Side-chain swaps in an antibody Fv against a bacterial DUF2203 protein

The surface covered by this Fv lies on a bacterial DUF2203 domain-containing protein and combines helices with neighbouring loops, mixing hydrophobic and charged side chains. Every structure and binding outcome here was computed, and none comes from an experiment.

Target sequence: MLFEKYFTPAEAVKTLLLVKQIVRDILNSASELRLLKIGEQKDILDNPVIADHLQKINDYVEEIKELGCFYKDWNFEIGLVDFPSIINEEEVMLCWKSDETEIKYYHYYKDGFAGRKPIPEKYFVEEIVA

Starting Fv: VH: QVQLQQPGTDLVKPGASVKLSCKASGYTFKLFAIHWVKQRPGQGLEWIGNINPYDGDTNQNEKFKNKATLTVDKSSSTAYMHLSSLTSEDSAVYYCAIINIILDYWGQGTTLTVSS VL: DIVMTQSQKFMSTSVGDRVSVTCKASQNIKNKLAWYQQKPGQSPKALIYSASNRFSGVPDRFTGSGSGTDFTLTISDVQSEDLTEYFCEQSYDTSLTFGGGTKLEIK

Folding the sequences together gives this model.
Amino acid sequence: MLFEKYFTPAEAVKTLLLVKQIVRDILNSASELRLLKIGEQKDILDNPVIADHLQKINDYVEEIKELGCFYKDWNFEIGLVDFPSIINEEEVMLCWKSDETEIKYYHYYKDGFAGRKPIPEKYFVEEIVA
Amino acid sequence: QVQLQQPGTDLVKPGASVKLSCKASGYTFKLFAIHWVKQRPGQGLEWIGNINPYDGDTNQNEKFKNKATLTVDKSSSTAYMHLSSLTSEDSAVYYCAIINIILDYWGQGTTLTVSS
Amino acid sequence: DIVMTQSQKFMSTSVGDRVSVTCKASQNIKNKLAWYQQKPGQSPKALIYSASNRFSGVPDRFTGSGSGTDFTLTISDVQSEDLTEYFCEQSYDTSLTFGGGTKLEIK
């Protein structure tokens, strides 16, 4: 599995400040779509207000991708982001959920969110990683 | 309006493979995951997995990891589920669905019969 | 996997009654619980999301409650069309799971 960018835990913590803002914007647009009751709409594609919010979500997900991260919550309910990383010489995903104040967990790609493990504290020290 | 079009029935022999289709229309295909759900006659609902059309990423029930393969064709807004090595245990209705708090919509299901 | 248990497979009720269908999660799923209705020969229809919020077009007689591990779907003033099957479903994990279902039958 090959990614263009890999984060140390310290780099992910720095990037998380921007990621939190983007995820909040995604979830706010999703909340607006829920208030518009789009499940009742016959012409979802022709409604300019609905189209605007869907476009915003698309653009914000692209911003996450441009940072080298992957948005994983396609229910648009919680907000879940993976950061490609290397722990113990193995490729992993650092995993953050929007109700968590910081990045604390990683998982192997095949194990997904359910397979999350705590990141050992030693990996957060920037000077050791450099 | 939202539609998830599935063929009504499919009949196959044991040991064969089948590719079930789910044609989506009436919404923004790439922003909503397509879920697949199995229901045997008189039984409950069993989640097989989902695929996100945005990037092709999947989540799958471990029980179905070696049975089902999920794909999408973005140009035709169609999701597919390939089922391999079919047995009578695979005879069921298979639904494709959008399962999302913004939009929740289910196809009519394909009745798959695996008959010797 | 998060196991969703609906302990009652069948429940008897009468039109006009109040009935409660229960669902228990094997771990804390916060409020990430949905309820579905399925009539014979039809696709499931979503009733409740996030434990207590009705989807658009769902009658007020359907009320969801609970959080954590214990959840309830309450149907007040049961109608004849409500005498069908109900499933809970968790979306807390990226792998979804359904409860085994509860069929409401006429007394």

Binder residues are marked VH or VL, and unmarked residues belong to the target. Numbering runs sequentially along each chain and follows no antibody scheme. Each variant was built on the best design so far, called the reference, and compared with it.

1. VH G26->W + VL K32->R had a negative predicted effect. The tryptophan packed against I44, which glycine had only grazed, while the arginine kept the lysine's salt bridge to E77. Elsewhere, VH K30 lost its hydrogen bond to N58 and VH Y54 left V61 and W74, losses that may have outweighed the added packing. The starting design remained the reference.

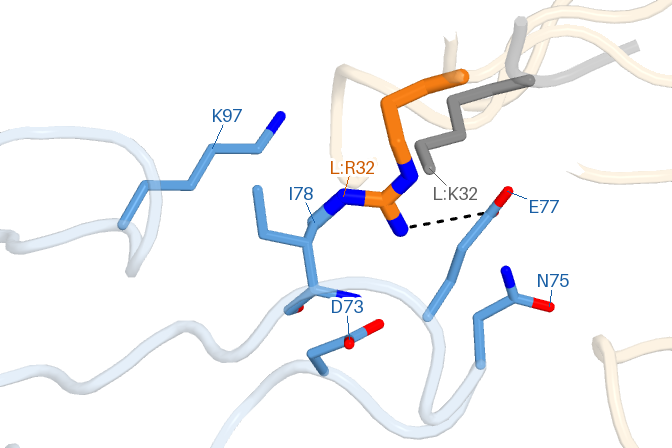
VL K32->R near E77, I78 and K97, with the old side chain in gray, the new one in orange and target residues in blue. Throughout, dashed lines are the polar contacts of just the one model drawn; the description keeps to bonds found in a majority of the models.

2. VH Y27->W + VH Y54->H was less likely to bind, by the model. The tryptophan reached a hydrophobic patch of I44, L45 and L54. The smaller histidine, however, kept only W74, giving up the tyrosine's packing on V61 and E62 and its hydrogen bond to E62. A weaker hold on that helix was a plausible cost, and neither swap was kept.

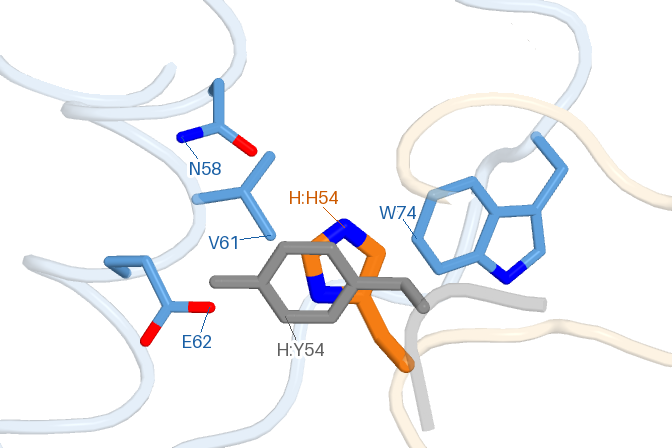
VH Y54->H beside N58, V61, E62 and W74.

3. For VH D57->Y + VH N100->H, the predicted effect was strongly negative. The aspartate in CDR-H2 had formed a salt bridge with K72 and a hydrogen bond to Y109, and the asparagine in CDR-H3 had bonded to the W74 backbone. The variant could not be placed reliably on the target, so what the bulkier rings did remained unknown. The reference stood.

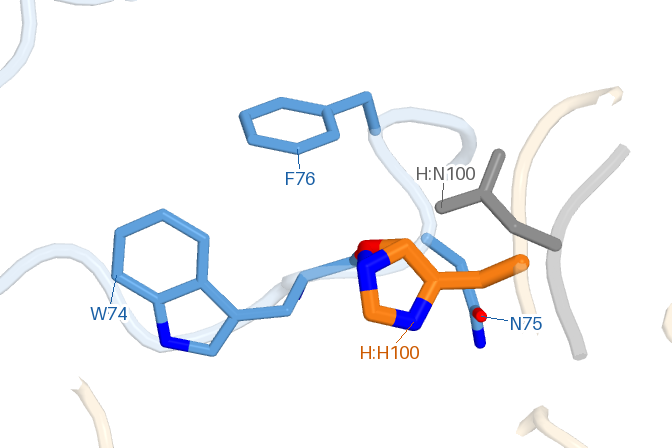
VH N100->H with W74, N75 and F76.

4. VH L31->W + VH I101->T made binding more likely in the model. Where leucine had rested on L54 and N58, tryptophan spread over I44, L45, A51 and L54 and hydrogen-bonded to N58. Isoleucine had merely packed against charged R34 and E77, whereas threonine, whose hydroxyl suits such polar surroundings, bonded to R34 and the N75 backbone. Either swap could have supplied the gain, and both entered the new reference.

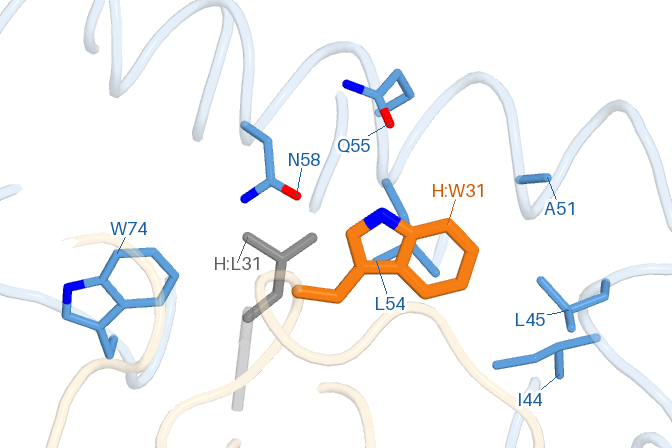
VH L31->W among I44, L45, A51, L54 and N58.

5. With VH G26->L + VH L103->I, the model judged binding much less likely. The isoleucine gained packing on I38, but the new leucine found no lasting partner. VH Q1 lost its backbone hydrogen bond to K42, and VH W31 slipped off I44 and A51. Glycine may permit a backbone shape that this edge of the interface needs, although the pair left the cause uncertain. Both swaps were dropped.

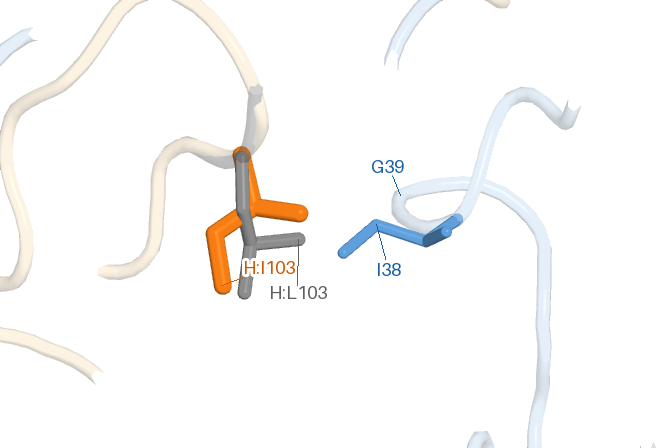
VH L103->I next to I38 and G39.

6. A large negative effect was predicted for VH I102->D + VL Y92->N. The isoleucine at the tip of CDR-H3 had sat in a hydrophobic pocket of A30, L33, I38 and F76, while aspartate touched only R34. A carboxylate is costly to bury, which probably contributed. The VL swap also traded packing on F113 for a backbone hydrogen bond to K97. The reference was unchanged.

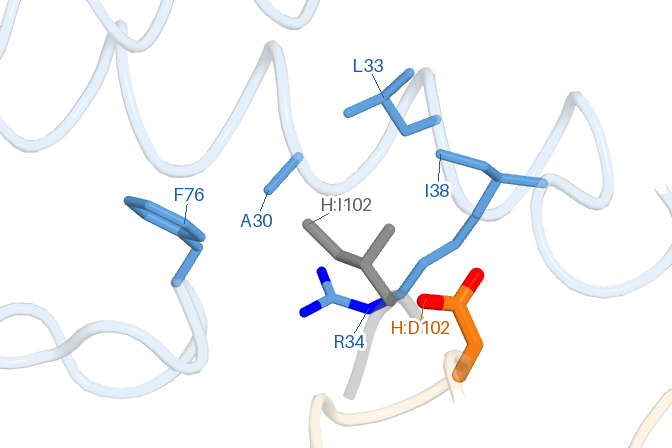
VH I102->D with A30, L33, R34, I38 and F76.

7. VH F32->Y + VL T94->S was far less likely to bind, by the model. The phenylalanine in CDR-H1 had packed on L54, but tyrosine only brushed I38, and neighbouring VH W31 shifted away from I44 and L45. VL position 94 was marginal to the interface with either residue. The added hydroxyl, poorly suited to a nonpolar contact, was therefore the likelier cause. The pair was discarded.

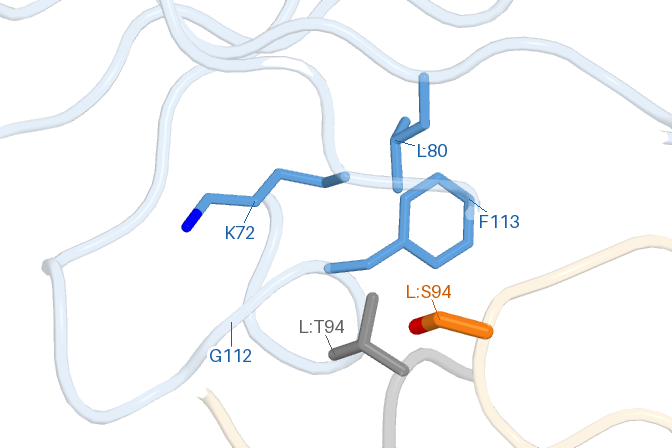
VL T94->S near K72, L80, G112 and F113.

8. The predicted effect of VH G26->D + VH Y27->K was negative. The lysine formed a salt bridge with D43 and lay against L45, replacing the tyrosine's packing on I44, while the aspartate made no stable contact. VH W31 also left I44 and A51. The new ion pair apparently did not repay the lost hydrophobic contact or the loss of glycine, and the reference held.

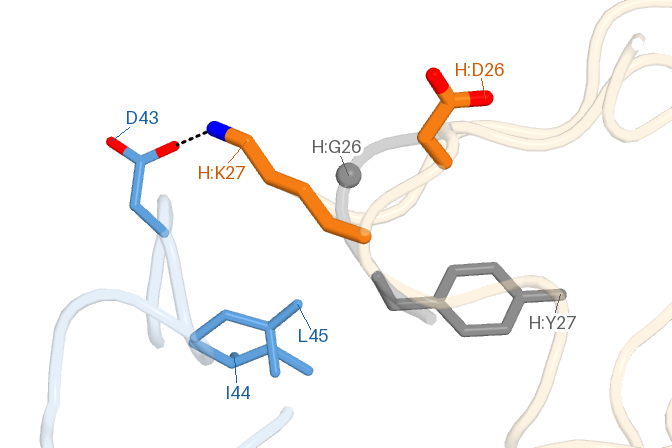
VH G26->D + VH Y27->K beside D43, I44 and L45.

9. VH Y54->E + VH D57->H sharply lowered the modelled likelihood of binding. Glutamate lost the ring's hold on V61 and E62, perhaps because E62 repelled it. Histidine kept a hydrogen bond to Y109 but could not replace the aspartate's salt bridge with K72. Neither change in CDR-H2 was carried forward.

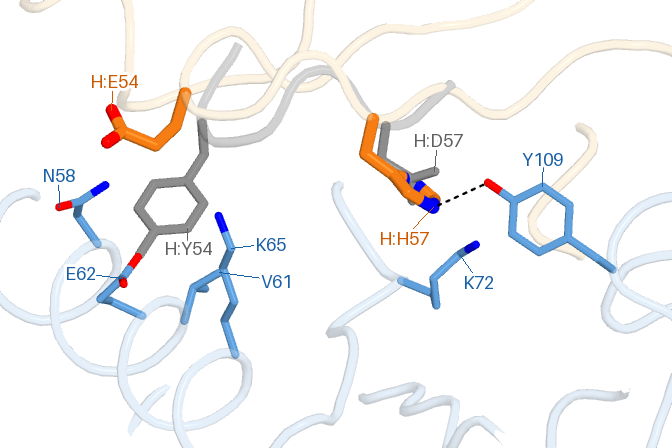
VH Y54->E + VH D57->H with V61, E62, K72 and Y109.

10. VH D57->Q + VL S56->Y gave a negative predicted effect. Neutral glutamine packed on F70 and hydrogen-bonded to K72, but the salt bridge and the bond to Y109 were gone. In CDR-L2, tyrosine touched K37 alone, where serine had also met E40. As in variants 3 and 9, the result was consistent with a preference for negative charge opposite K72. The reference was retained.

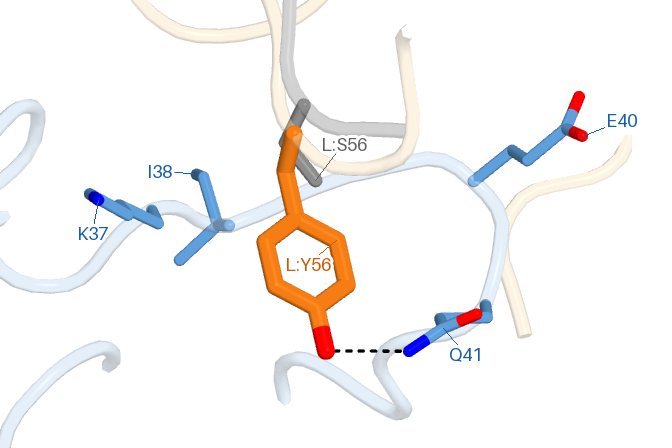
VL S56->Y near K37, I38, E40 and Q41.

11. For VH Y54->F + VL S56->G, the predicted effect was positive. Phenylalanine gave up the hydrogen bond to E62 but packed more broadly, adding N58 and W74 to V61 and E62. Glycine largely withdrew from K37 and E40, and VH V2 settled on I44. This suggested that the large ring at VH position 54 mattered more than its hydroxyl, though the swaps were not tested apart. The variant became the reference.

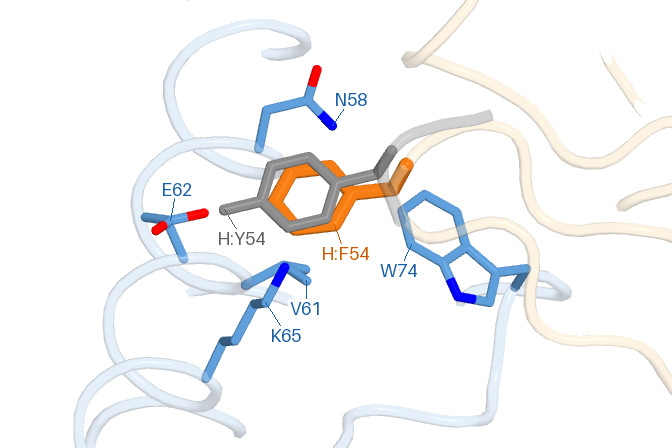
VH Y54->F against N58, V61, E62, K65 and W74.

12. The model rated VH T101->S + VL N31->Y less likely to bind. Serine preserved the threonine's hydrogen bonds to R34 and N75, and the tyrosine made no persistent contact where asparagine had only skimmed E77. VH F54 lost its packing on N58, but these small differences did not clearly explain the result. Both swaps were set aside.

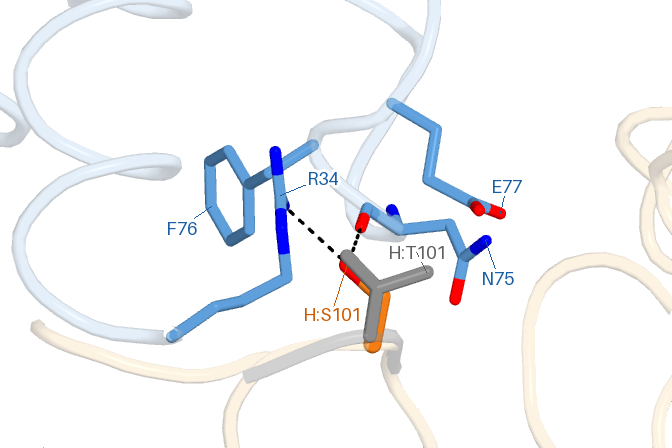
VH T101->S with R34, N75, F76 and E77.

13. VH W31->L + VL D93->S left the predicted likelihood of binding about level. Leucine gave up L45 and A51 but kept L54 and reached I57, N58 and F76. Beside it, VH K30 gained a hydrogen bond to N58 and a salt bridge with E62. Serine lost the aspartate's hydrogen bond to the A114 backbone. Gains and losses may have cancelled, and the reference stayed.

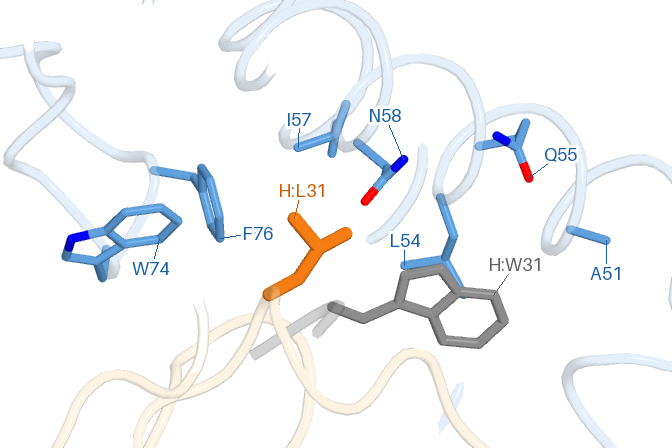
VH W31->L among A51, L54, I57, N58 and F76.

14. VH K30->V + VL D93->S had a strongly negative predicted effect. Short valine could not maintain the lysine's contact with N58, serine again lost A114, and VH F54 came away from W74. Since variant 13 had carried the same VL swap without an overall penalty, the evidence pointed mainly to the loss of the long, charged lysine. The pair was not kept.

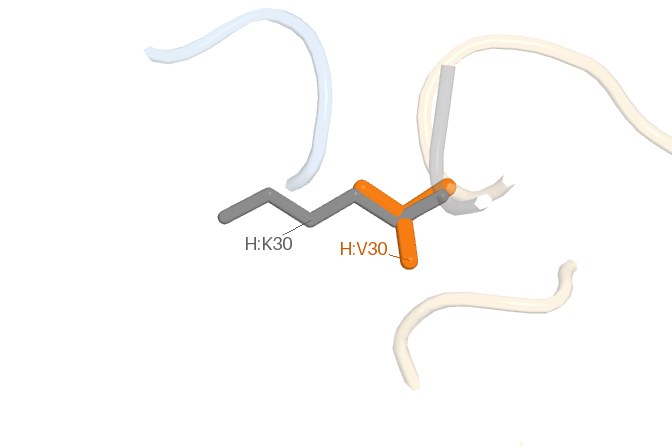
VH K30->V, with the earlier binder overlaid on the new pose and no target residue near enough to be drawn.

15. VH W31->L + VH N52->Q was more likely to bind, by the model. Leucine and VH K30 took up the same contacts as in variant 13, while glutamine packed on W74 as asparagine had. The difference from that variant lay in having glutamine and retaining VL D93, and the contacts did not reveal which mattered more. Both swaps passed into the reference.

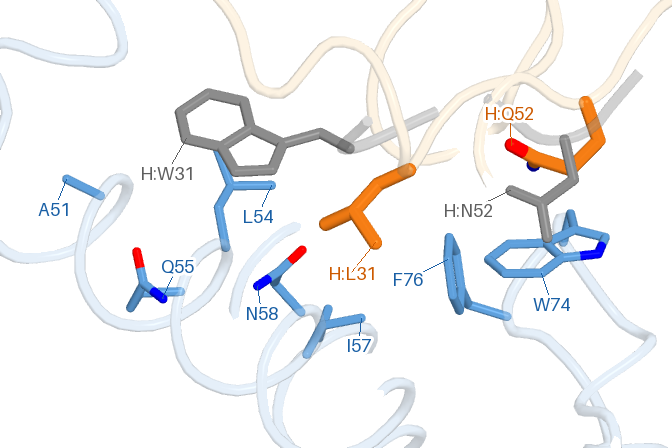
VH W31->L + VH N52->Q with L54, I57, N58, W74 and F76.

16. With VH Q52->H + VH I102->L, the predicted effect was negative. Histidine still packed on W74, but leucine kept only L33 and R34, losing A30 and F76. VH K30 also lost its bond to N58. Isoleucine's branching near the backbone probably fitted the pocket better, although the histidine could have contributed. The reference did not change.

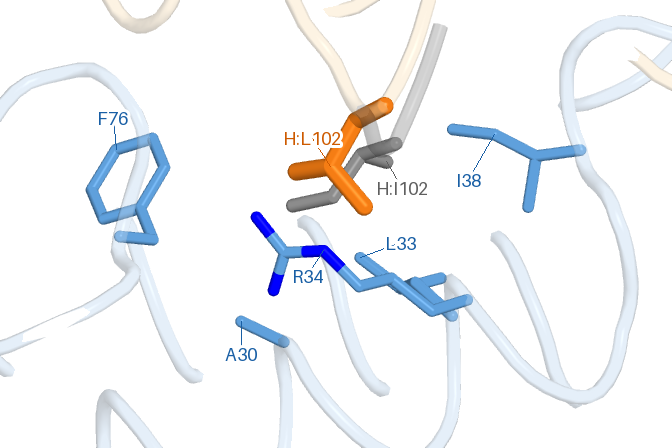
VH I102->L beside A30, L33, R34, I38 and F76.

The best design overall was variant 15, which had a confidently modelled interface and was predicted to be far more likely to bind than the start. Its net changes were VH N52->Q + VH Y54->F + VH I101->T + VL S56->G, with VH position 31 back at leucine.

Final Fv: VH: QVQLQQPGTDLVKPGASVKLSCKASGYTFKLFAIHWVKQRPGQGLEWIGNIQPFDGDTNQNEKFKNKATLTVDKSSSTAYMHLSSLTSEDSAVYYCAIINTILDYWGQGTTLTVSS VL: DIVMTQSQKFMSTSVGDRVSVTCKASQNIKNKLAWYQQKPGQSPKALIYSASNRFGGVPDRFTGSGSGTDFTLTISDVQSEDLTEYFCEQSYDTSLTFGGGTKLEIK

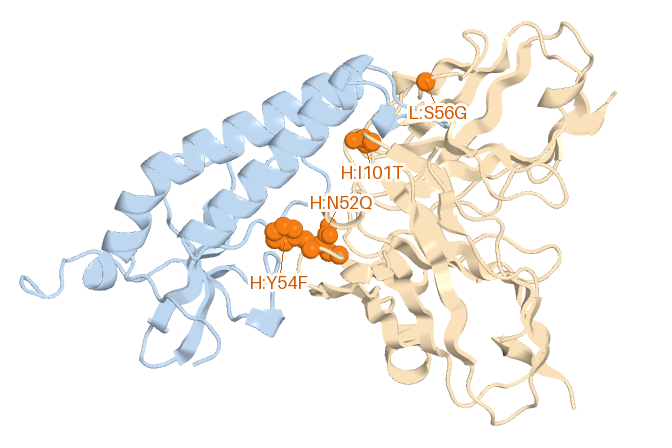
The whole final complex, with the target in pale blue, the binder in pale orange and side chains that differ from the start as orange spheres.

For this target, the predictions favored an interface carried mainly by VH, with hydrophobic side chains at its core: I102 in the pocket of A30, L33 and F76, VH L31 and VH F32 on L54, and VH F54 across V61, E62 and W74. Around these they favored matched polar partners, with VH K30 reaching N58 and E62, VH D55 and VH D57 pairing with K72, VH T101 bonding to R34, and VL K32 pairing with E77. VH Q52 on W74, VH N100 at the W74 backbone and glycine at VH position 26 completed the preferred design.

Because the swaps came in pairs, the cautions are inferences. The predictions argued against charge or a different shape at VH position 102, a hydroxyl on VH F32, a smaller or acidic residue at VH position 54, removal of the charge at VH K30 or VH D57, and a side chain at VH position 26. Extra contacts around D43, I44 and L45 were not enough when established ones were lost.